Client: The target is ketohydroxyglutarate aldolase from Saccharopolyspora rectivirgula, possibly just one domain: MSDRVTVVVDDAQLDRIDELADRLRDAGMQVEQVLGGIGVITGVLPRERRAEVSAVVGVAGVEEERSLSLPPPDADVQ

The starting nanobody, numbered sequentially along its chain: QVQLVESGGGLVQAGGSLRLSCAASGYTSSIARMGWYRQAPGKERELVAGIVLLLNITYYADSVKGRFTISRDNAKNTVYLQMNSLKPEDTAVYYCAAREYLGATKPYWGQGTQVTVSS

A model of the two together, with the target as the first chain:
């Protein structure tokens, strides 16, 4: 089973975010967006690969997105 | 020229709690991320917790998961770090950091606040 995830990039790796995206692809993530301005990479990830992706150097966190979820509570930020 | 003001540090016994605050001022509409880092003597500065403000996504170092909680004040550009079940290894200077989303600029740092956990 695969989940849509948002990977939070460690501040130390933001200037090399494209290299991190390549490492995430190698770890099994289907990368969809690389958002350097806010420091996240989005995509689809097999559930069994969650631990491997979380251990990649430069990953500060992995957050699951819900396909039916309501907008985030702080969506008023431009 | 974002300015960050930390507060809430101090001395606490192991098992105790502290709450750190970081208030951001200046041109804050461009802040994408805020978070906490810490540095113990002789060690490199390390991530403790952070929040991606636009997406309201929080993230934590493994060493603090389940004990620390980062949050924000909806009415202000202020983030908090609730630190529970404190251990002597949590002793460090805690720094607030903020990063703007326009460009790959270096983060803004606060002055730091000392947290000391006695056994």
């Amino acid at each position: 089973m695969s989940d849509r995830v948002t990977v939070v990039v460690d501040d130390a790796q933001l200037d090399r975010i494209d290299e991190l995206a390549d490492r995430l692809r190698d770890a099994g993530m289907q990368v969809e967006q690389v958002l350097g301005g806010i420091g996240v990479i989005t995509g689809v990830l097999p559930r069994e690969r969650r631990a491997e992706v979380s251990a990649v150097v430069g990953v500060a966190g992995v957050e699951e997105e819900r396909s039916l979820s309501l907008p985030p509570p702080d969506a008023d930020v431009q | 020229q974002v300015q960050l003001v930390e507060s809430g540090g101090g001395l606490v016994q192991a098992g105790g709690s502290l709450r750190l605050s970081c208030a951001a001022s200046g041109y804050t509409s461009s802040i994408a991320r805020m978070g906490w880092y810490r540095q113990a003597p002789g060690k490199e500065r390390e991530l403790v917790a952070g929040i991606v403000l636009l997406l309201n996504i929080t993230y934590y170092a493994d060493s603090v998961k389940g004990r620390f909680t980062i949050s924000r004040d909806n009415a202000k550009n202020t983030v908090y770090l609730q630190m529970n079940s404190l251990k002597p290894e949590d002793t460090a200077v805690y720094y607030c950091a903020a990063r703007e989303y326009l460009g790959a600029t270096k983060p803004y740092w606060g002055q730091g606040t000392q947290v000391t956990v006695s056994s």

Consultant: Every structure here, and every verdict on whether a change strengthens, weakens or preserves binding, is computed rather than measured.

Client: Is the L102E mutant going to bind the target worse?

Consultant: No, it is predicted to bind better, and becomes the running best. L102, in the binder's CDR3, has no lasting target contact, and E102 only grazes the target's G37. Glutamate may suit an exposed position better than leucine, but the contacts don't explain the gain.

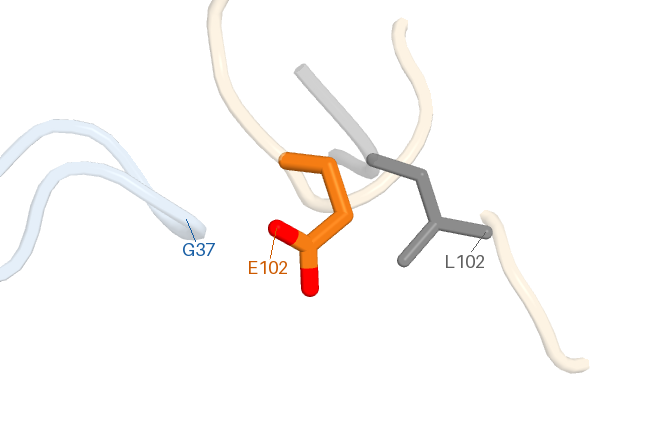
L102E beside the target's G37, with the old side chain gray, the new one orange and target residues blue. The close-ups each come from a single predicted structure, whose polar contacts are dashed; the text goes by what most predictions agree on, which may be fewer bonds.

Client: Would you expect R33F/I57L/Y59L to destabilise the complex?

Consultant: Yes, the predicted loss is large, with no reliable pose. In CDR1, R33 forms a salt bridge with the target's D11 and hydrogen bonds to its backbone at V9, I38 and G39; phenylalanine can do neither. In CDR2, I57 rests against the target's T6 and E63, and Y59 against V8 and A60. I suspect the lost arginine, though any of the changes could contribute.

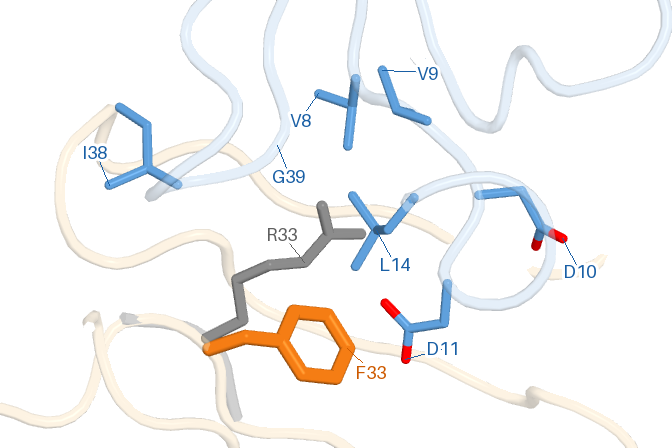
R33F laid onto the earlier pose, near the target's V9, D11, I38 and G39.

Client: Does Y27L/Y59F leave the affinity intact?

Consultant: No, predicted affinity drops. Position 27, in CDR1, makes no steady contact with either side chain, and F59 meets the target's V8 and A60 just as tyrosine does. The missing hydroxyl might matter, or Y27 might support its loop, but the contacts don't settle it.

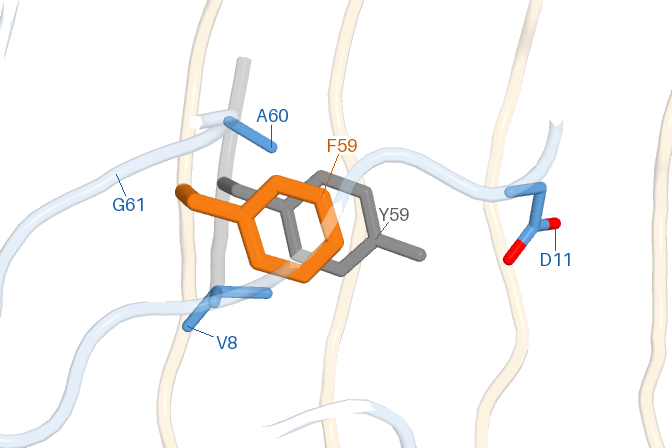
Y59F with the target's V8, D11, A60 and G61.

Client: Is L55I/G103N predicted to improve on the running best?

Consultant: Yes, it is a predicted improvement, and both changes carry forward. In CDR2, I55 keeps leucine's contact with the target's I38 but loses V40. Position 103, in CDR3, stays unengaged, yet the binder's nearby T105 now settles against the target's L14 and D15. Replacing a flexible glycine may steady that loop, though neither change is tested alone.

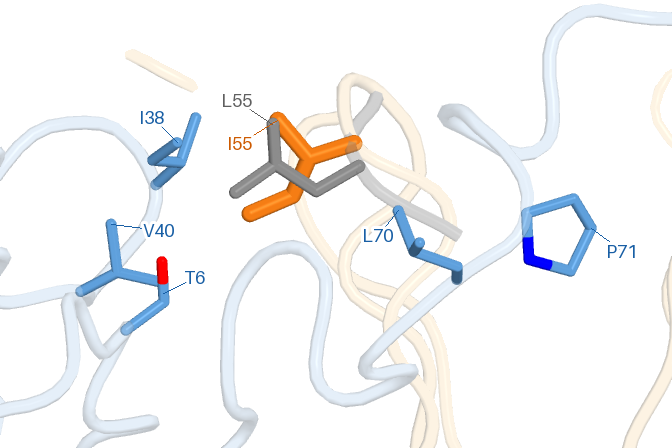
L55I with the target's T6, I38 and V40.

Client: Would L54T/Y59G/Y101H tighten or loosen the grip on the target?

Consultant: Loosen it greatly, by prediction, and no convincing pose emerges. In the running best, L54 in CDR2 and Y101 in CDR3 both lean on the target's I38, while Y59 covers V8 and A60 and now also hydrogen bonds to D11. Smaller, more polar replacements and a bare glycine probably strip away too much hydrophobic surface.

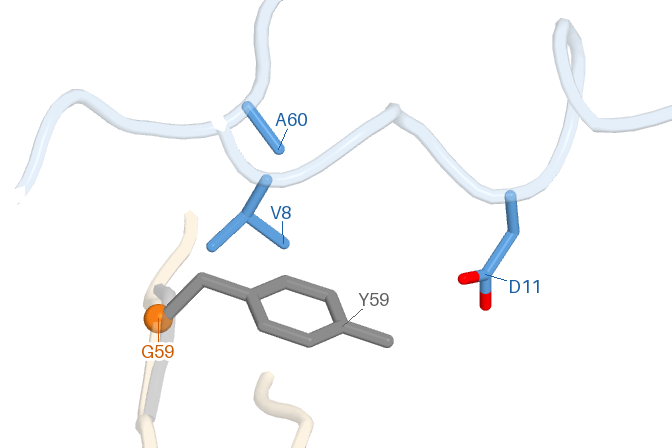
Y59G laid onto the earlier pose, near the target's V8, D11 and A60.

Client: Is I55V/Y59S going to bind worse?

Consultant: Yes, far worse in the prediction, which cannot place the binder with confidence. Valine shortens a side chain that touches the target's I38. Serine keeps a hydroxyl at 59, but lacks the ring that spans V8 and A60 and holds that hydroxyl out toward D11. Either loss could contribute.

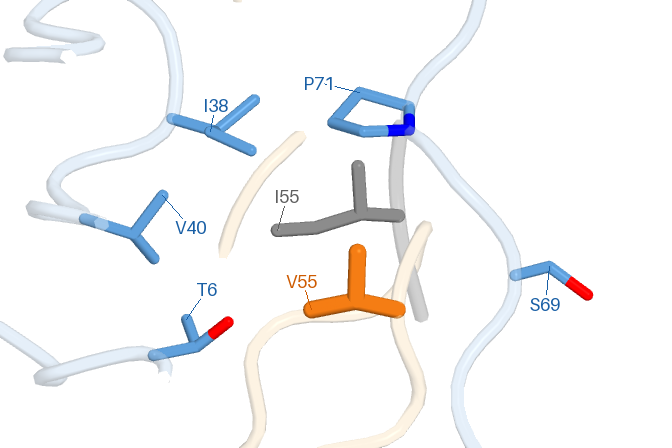
I55V with the target's T6, I38 and V40.

Client: Would you expect R33N to destabilise the complex?

Consultant: Yes, severely: this change alone leaves no trustworthy predicted pose. Besides its salt bridge to the target's D11 and its backbone hydrogen bonds, R33 lies against L14 and I38 here. Asparagine can hydrogen bond, but it is short and neutral, so the site appears to need arginine's reach and charge.

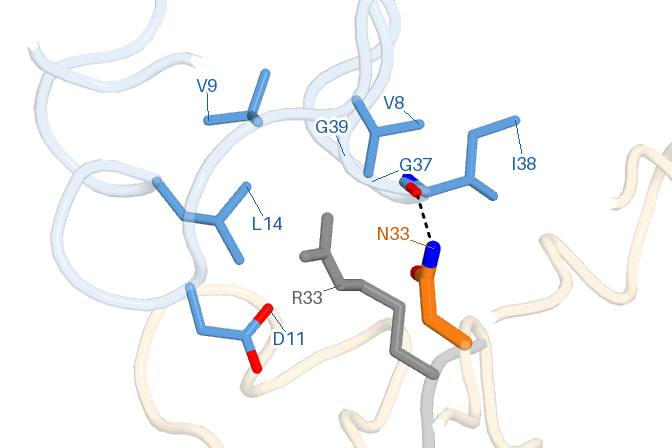
R33N with the target's V9, D11, L14, I38 and G39.

Client: Does A32P leave the affinity intact?

Consultant: No, predicted affinity falls sharply. Proline, in CDR1, still touches the target's I38, as alanine does, but contacts shift elsewhere. The binder's framework Y37 gains a hydrogen bond to the target's D10, and its CDR3 R99 gains one to the D11 backbone. Meanwhile its I57 leaves the target's E63 and its T105 leaves L14. Proline's rigid backbone may distort the loop beside R33 and disturb the fit.

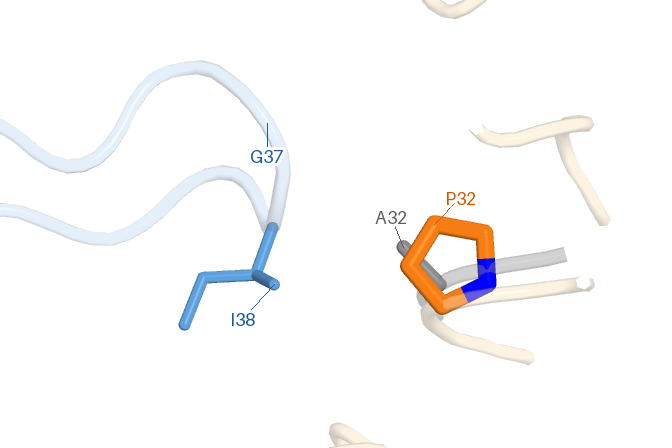
A32P with the target's G37 and I38, the old binder laid onto the new pose.

Client: Is R33W/R99D predicted to improve on the running best?

Consultant: No, it is a large predicted step backward, without a dependable pose. Both arginines form salt bridges with the target's D11 and touch L14. Tryptophan cannot reproduce R33's polar network, and aspartate at 99 would put a negative charge near D11, probably repelling it.

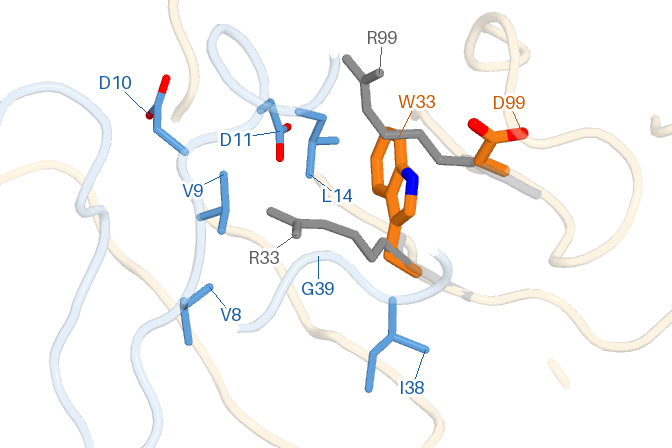
R33W and R99D laid onto the earlier pose, near the target's D10, D11, L14 and I38.

Client: Would A104I tighten or loosen the grip?

Consultant: Tighten it, according to the prediction, so this becomes the running best. A104, in CDR3, only skims the target's L14, G36 and G37. Isoleucine reaches far enough to nestle against L14 and I38. As this is the sole change, better filling of that hydrophobic patch is the likely reason.

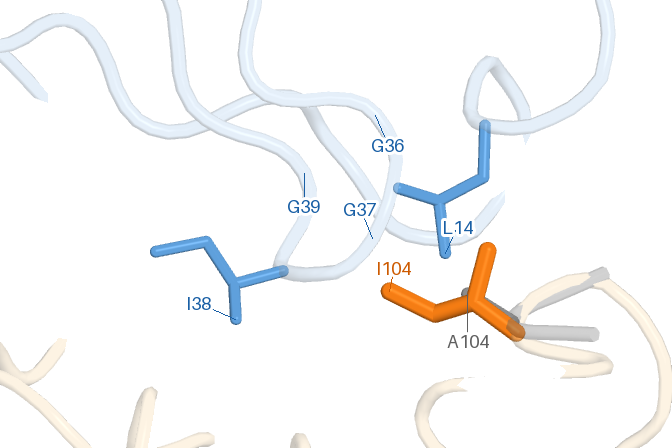
A104I with the target's L14, G36, G37 and I38.

Client: Is T105S going to bind worse?

Consultant: No, predicted binding is about equal, and T105 stays. Threonine touches the target's L14 and D15, whereas serine, lacking the methyl, keeps only D15. That L14 contact seems dispensable, perhaps because the binder's I104 also covers it.

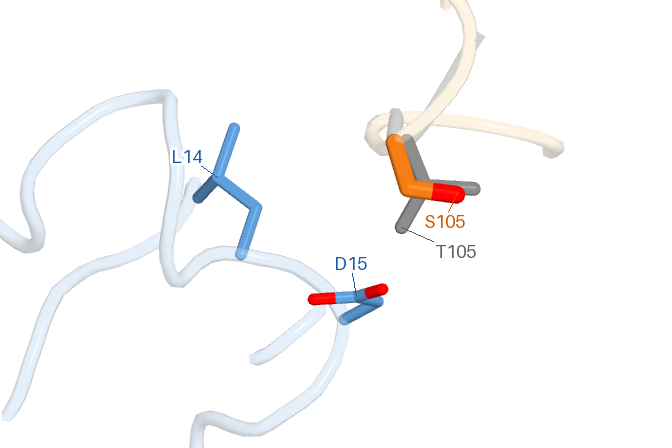
T105S with the target's L14 and D15.

Client: Would you expect S29F to destabilise the complex?

Consultant: No, predicted stability stays about the same, and the change is not kept. Neither side chain at this CDR1 position holds a contact with the target, so the added ring apparently has nothing to bury against.

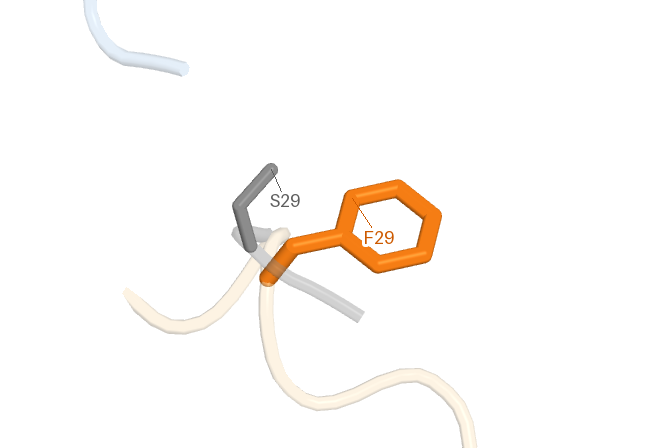
S29F, the old binder laid onto the new pose, with no target residue close enough to draw.

Client: Does V52I/I55L/E100L leave the affinity intact?

Consultant: Predicted affinity actually increases, and all three changes enter the running best. In CDR2, V52 touches the target's I38 and V40, while I52 touches V8 and I38. I55 by now only brushes T6, I38 and V40, and the restored leucine sits properly against I38 and V40. Position 100, in CDR3, has no steady contact either way. A closer hydrophobic fit is plausible, but no single change can take the credit.

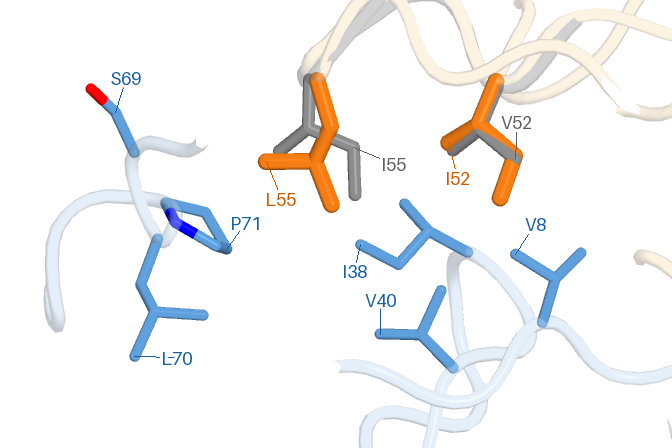
I55L and V52I with the target's V8, I38 and V40, the old binder laid onto the new pose.

Client: Is L55Y/T58D/T105N predicted to improve on the running best?

Consultant: No, it is predicted to be much worse, despite some new contacts. Y55 adds the target's T6 to I38 and V40, but the binder's I52 loses I38. N105 keeps the target's D15 and hydrogen bonds to its backbone, while giving up L14. D58, in CDR2, grazes the target's E63 as threonine does, bringing like charges close. Crowding by tyrosine or repulsion from aspartate could be responsible.

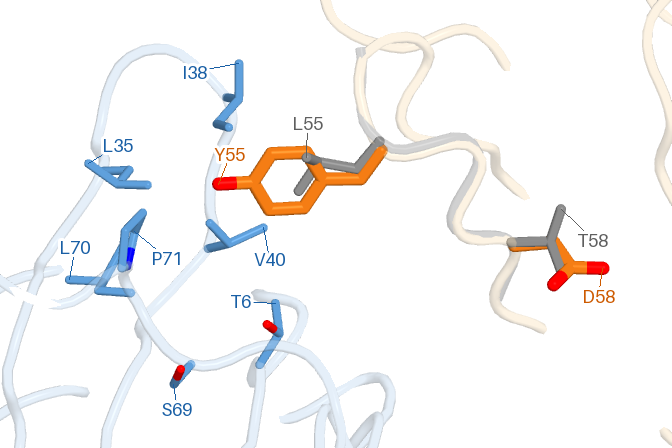
L55Y and T58D, with target residues including T6, I38 and V40.

Client: Would T58Q/Y59S tighten or loosen the grip?

Consultant: Loosen it considerably, the prediction says. Q58 loses only a faint contact with the target's E63. Y59 lies against V8, D11 and A60 and hydrogen bonds to D11, whereas S59 scarcely reaches V8 and A60. Losing the tyrosine is the likelier cause, consistent with every other mutant that replaces it.

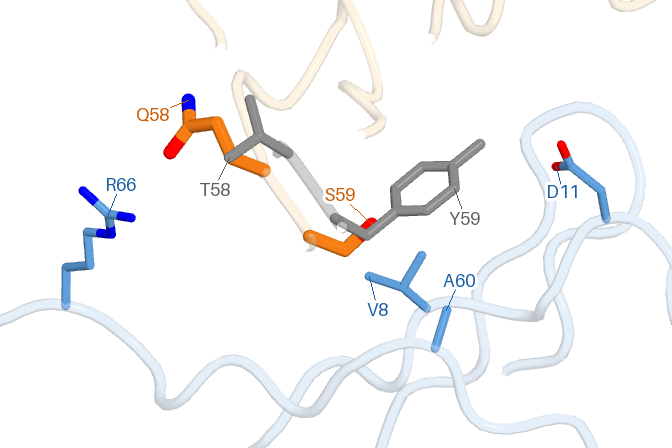
Y59S and T58Q with the target's V8, D11, A60 and R66.

Client: Is S29K/R33S/L55M going to bind worse?

Consultant: Yes, predicted binding is far worse, and the pose is uncertain. S29 has no contact to lose, and methionine keeps a hydrophobic side chain where L55 meets the target's I38 and V40. Serine, however, cannot replace R33's bonds to D11 and the target backbone. Given R33N, that loss is probably enough.

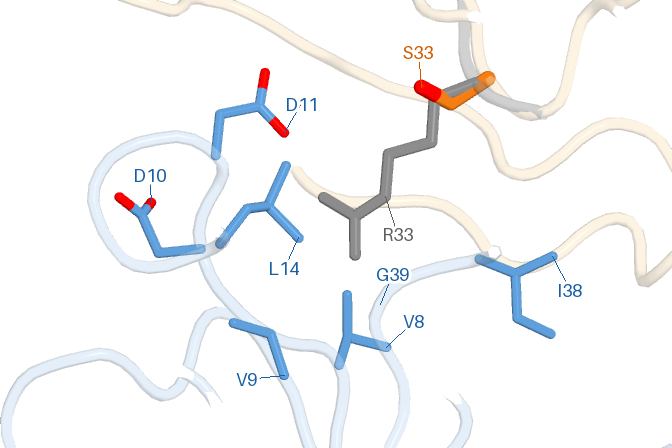
R33S laid onto the earlier pose, near the target's V9, D11, I38 and G39.

Client: Would you expect A32V/Y101L/I104G to destabilise the complex?

Consultant: Yes, the predicted destabilisation is large. V32 still touches the target's I38, but L101 loses tyrosine's contacts with G37 and I38, and G104 loses isoleucine's with L14 and I38. The binder's I52 also slips off I38, and its Y59 no longer lies against D11. Uncovering the hydrophobic patch probably hurts, though the changes cannot be separated.

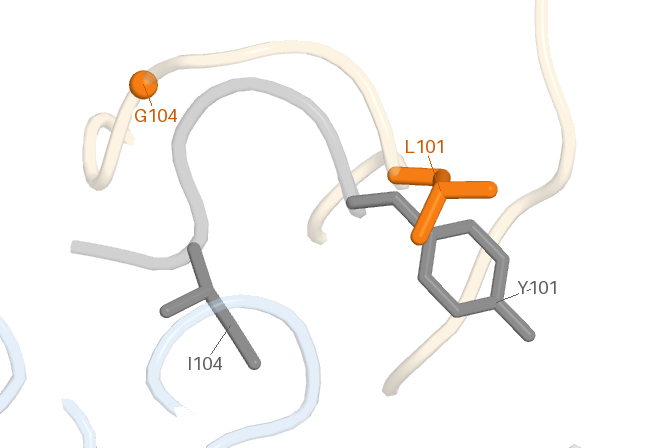
I104G and Y101L, the old binder laid onto the new pose, with no target residue close enough to draw.

Client: Which design is best overall?

Consultant: The one carrying V52I/E100L/L102E/G103N/A104I, with position 55 back at leucine. It has a confidently modelled interface and is predicted to bind far better than the start: QVQLVESGGGLVQAGGSLRLSCAASGYTSSIARMGWYRQAPGKERELVAGIILLLNITYYADSVKGRFTISRDNAKNTVYLQMNSLKPEDTAVYYCAARLYENITKPYWGQGTQVTVSS

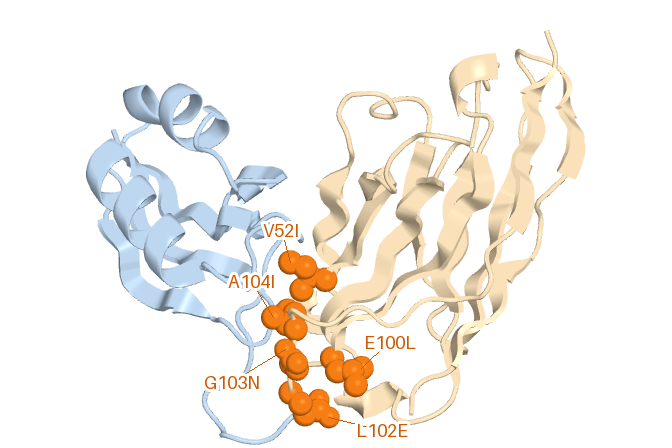
The final complex, target pale blue and binder pale orange, with side chains that differ from the start as orange spheres.

Client: What does this target want from a binder?

Consultant: The predictions favor a polar anchor with hydrophobic packing beside it. The target's D11 takes salt bridges from the binder's R33 and R99 and hydrogen bonds from its Y37 and Y59. Arginine at 33, which also bonds to the target backbone, is the clearest requirement. Tyrosine looks best at 59, where its ring covers the target's V8 and A60.

Around the target's I38, V40 and L14, they favor aliphatic side chains at binder positions 52, 55 and 104, with tyrosine at 101 and a small alanine at 32. Isoleucine at 104 and glutamate at 102 each help alone, while positions 29 and 105 tolerate some variation.

They argue against replacing R33, putting proline at 32, or shrinking Y59 or I104. On less direct evidence, they also disfavor a bulky ring at 55 and acidic side chains near the target's D11 or E63.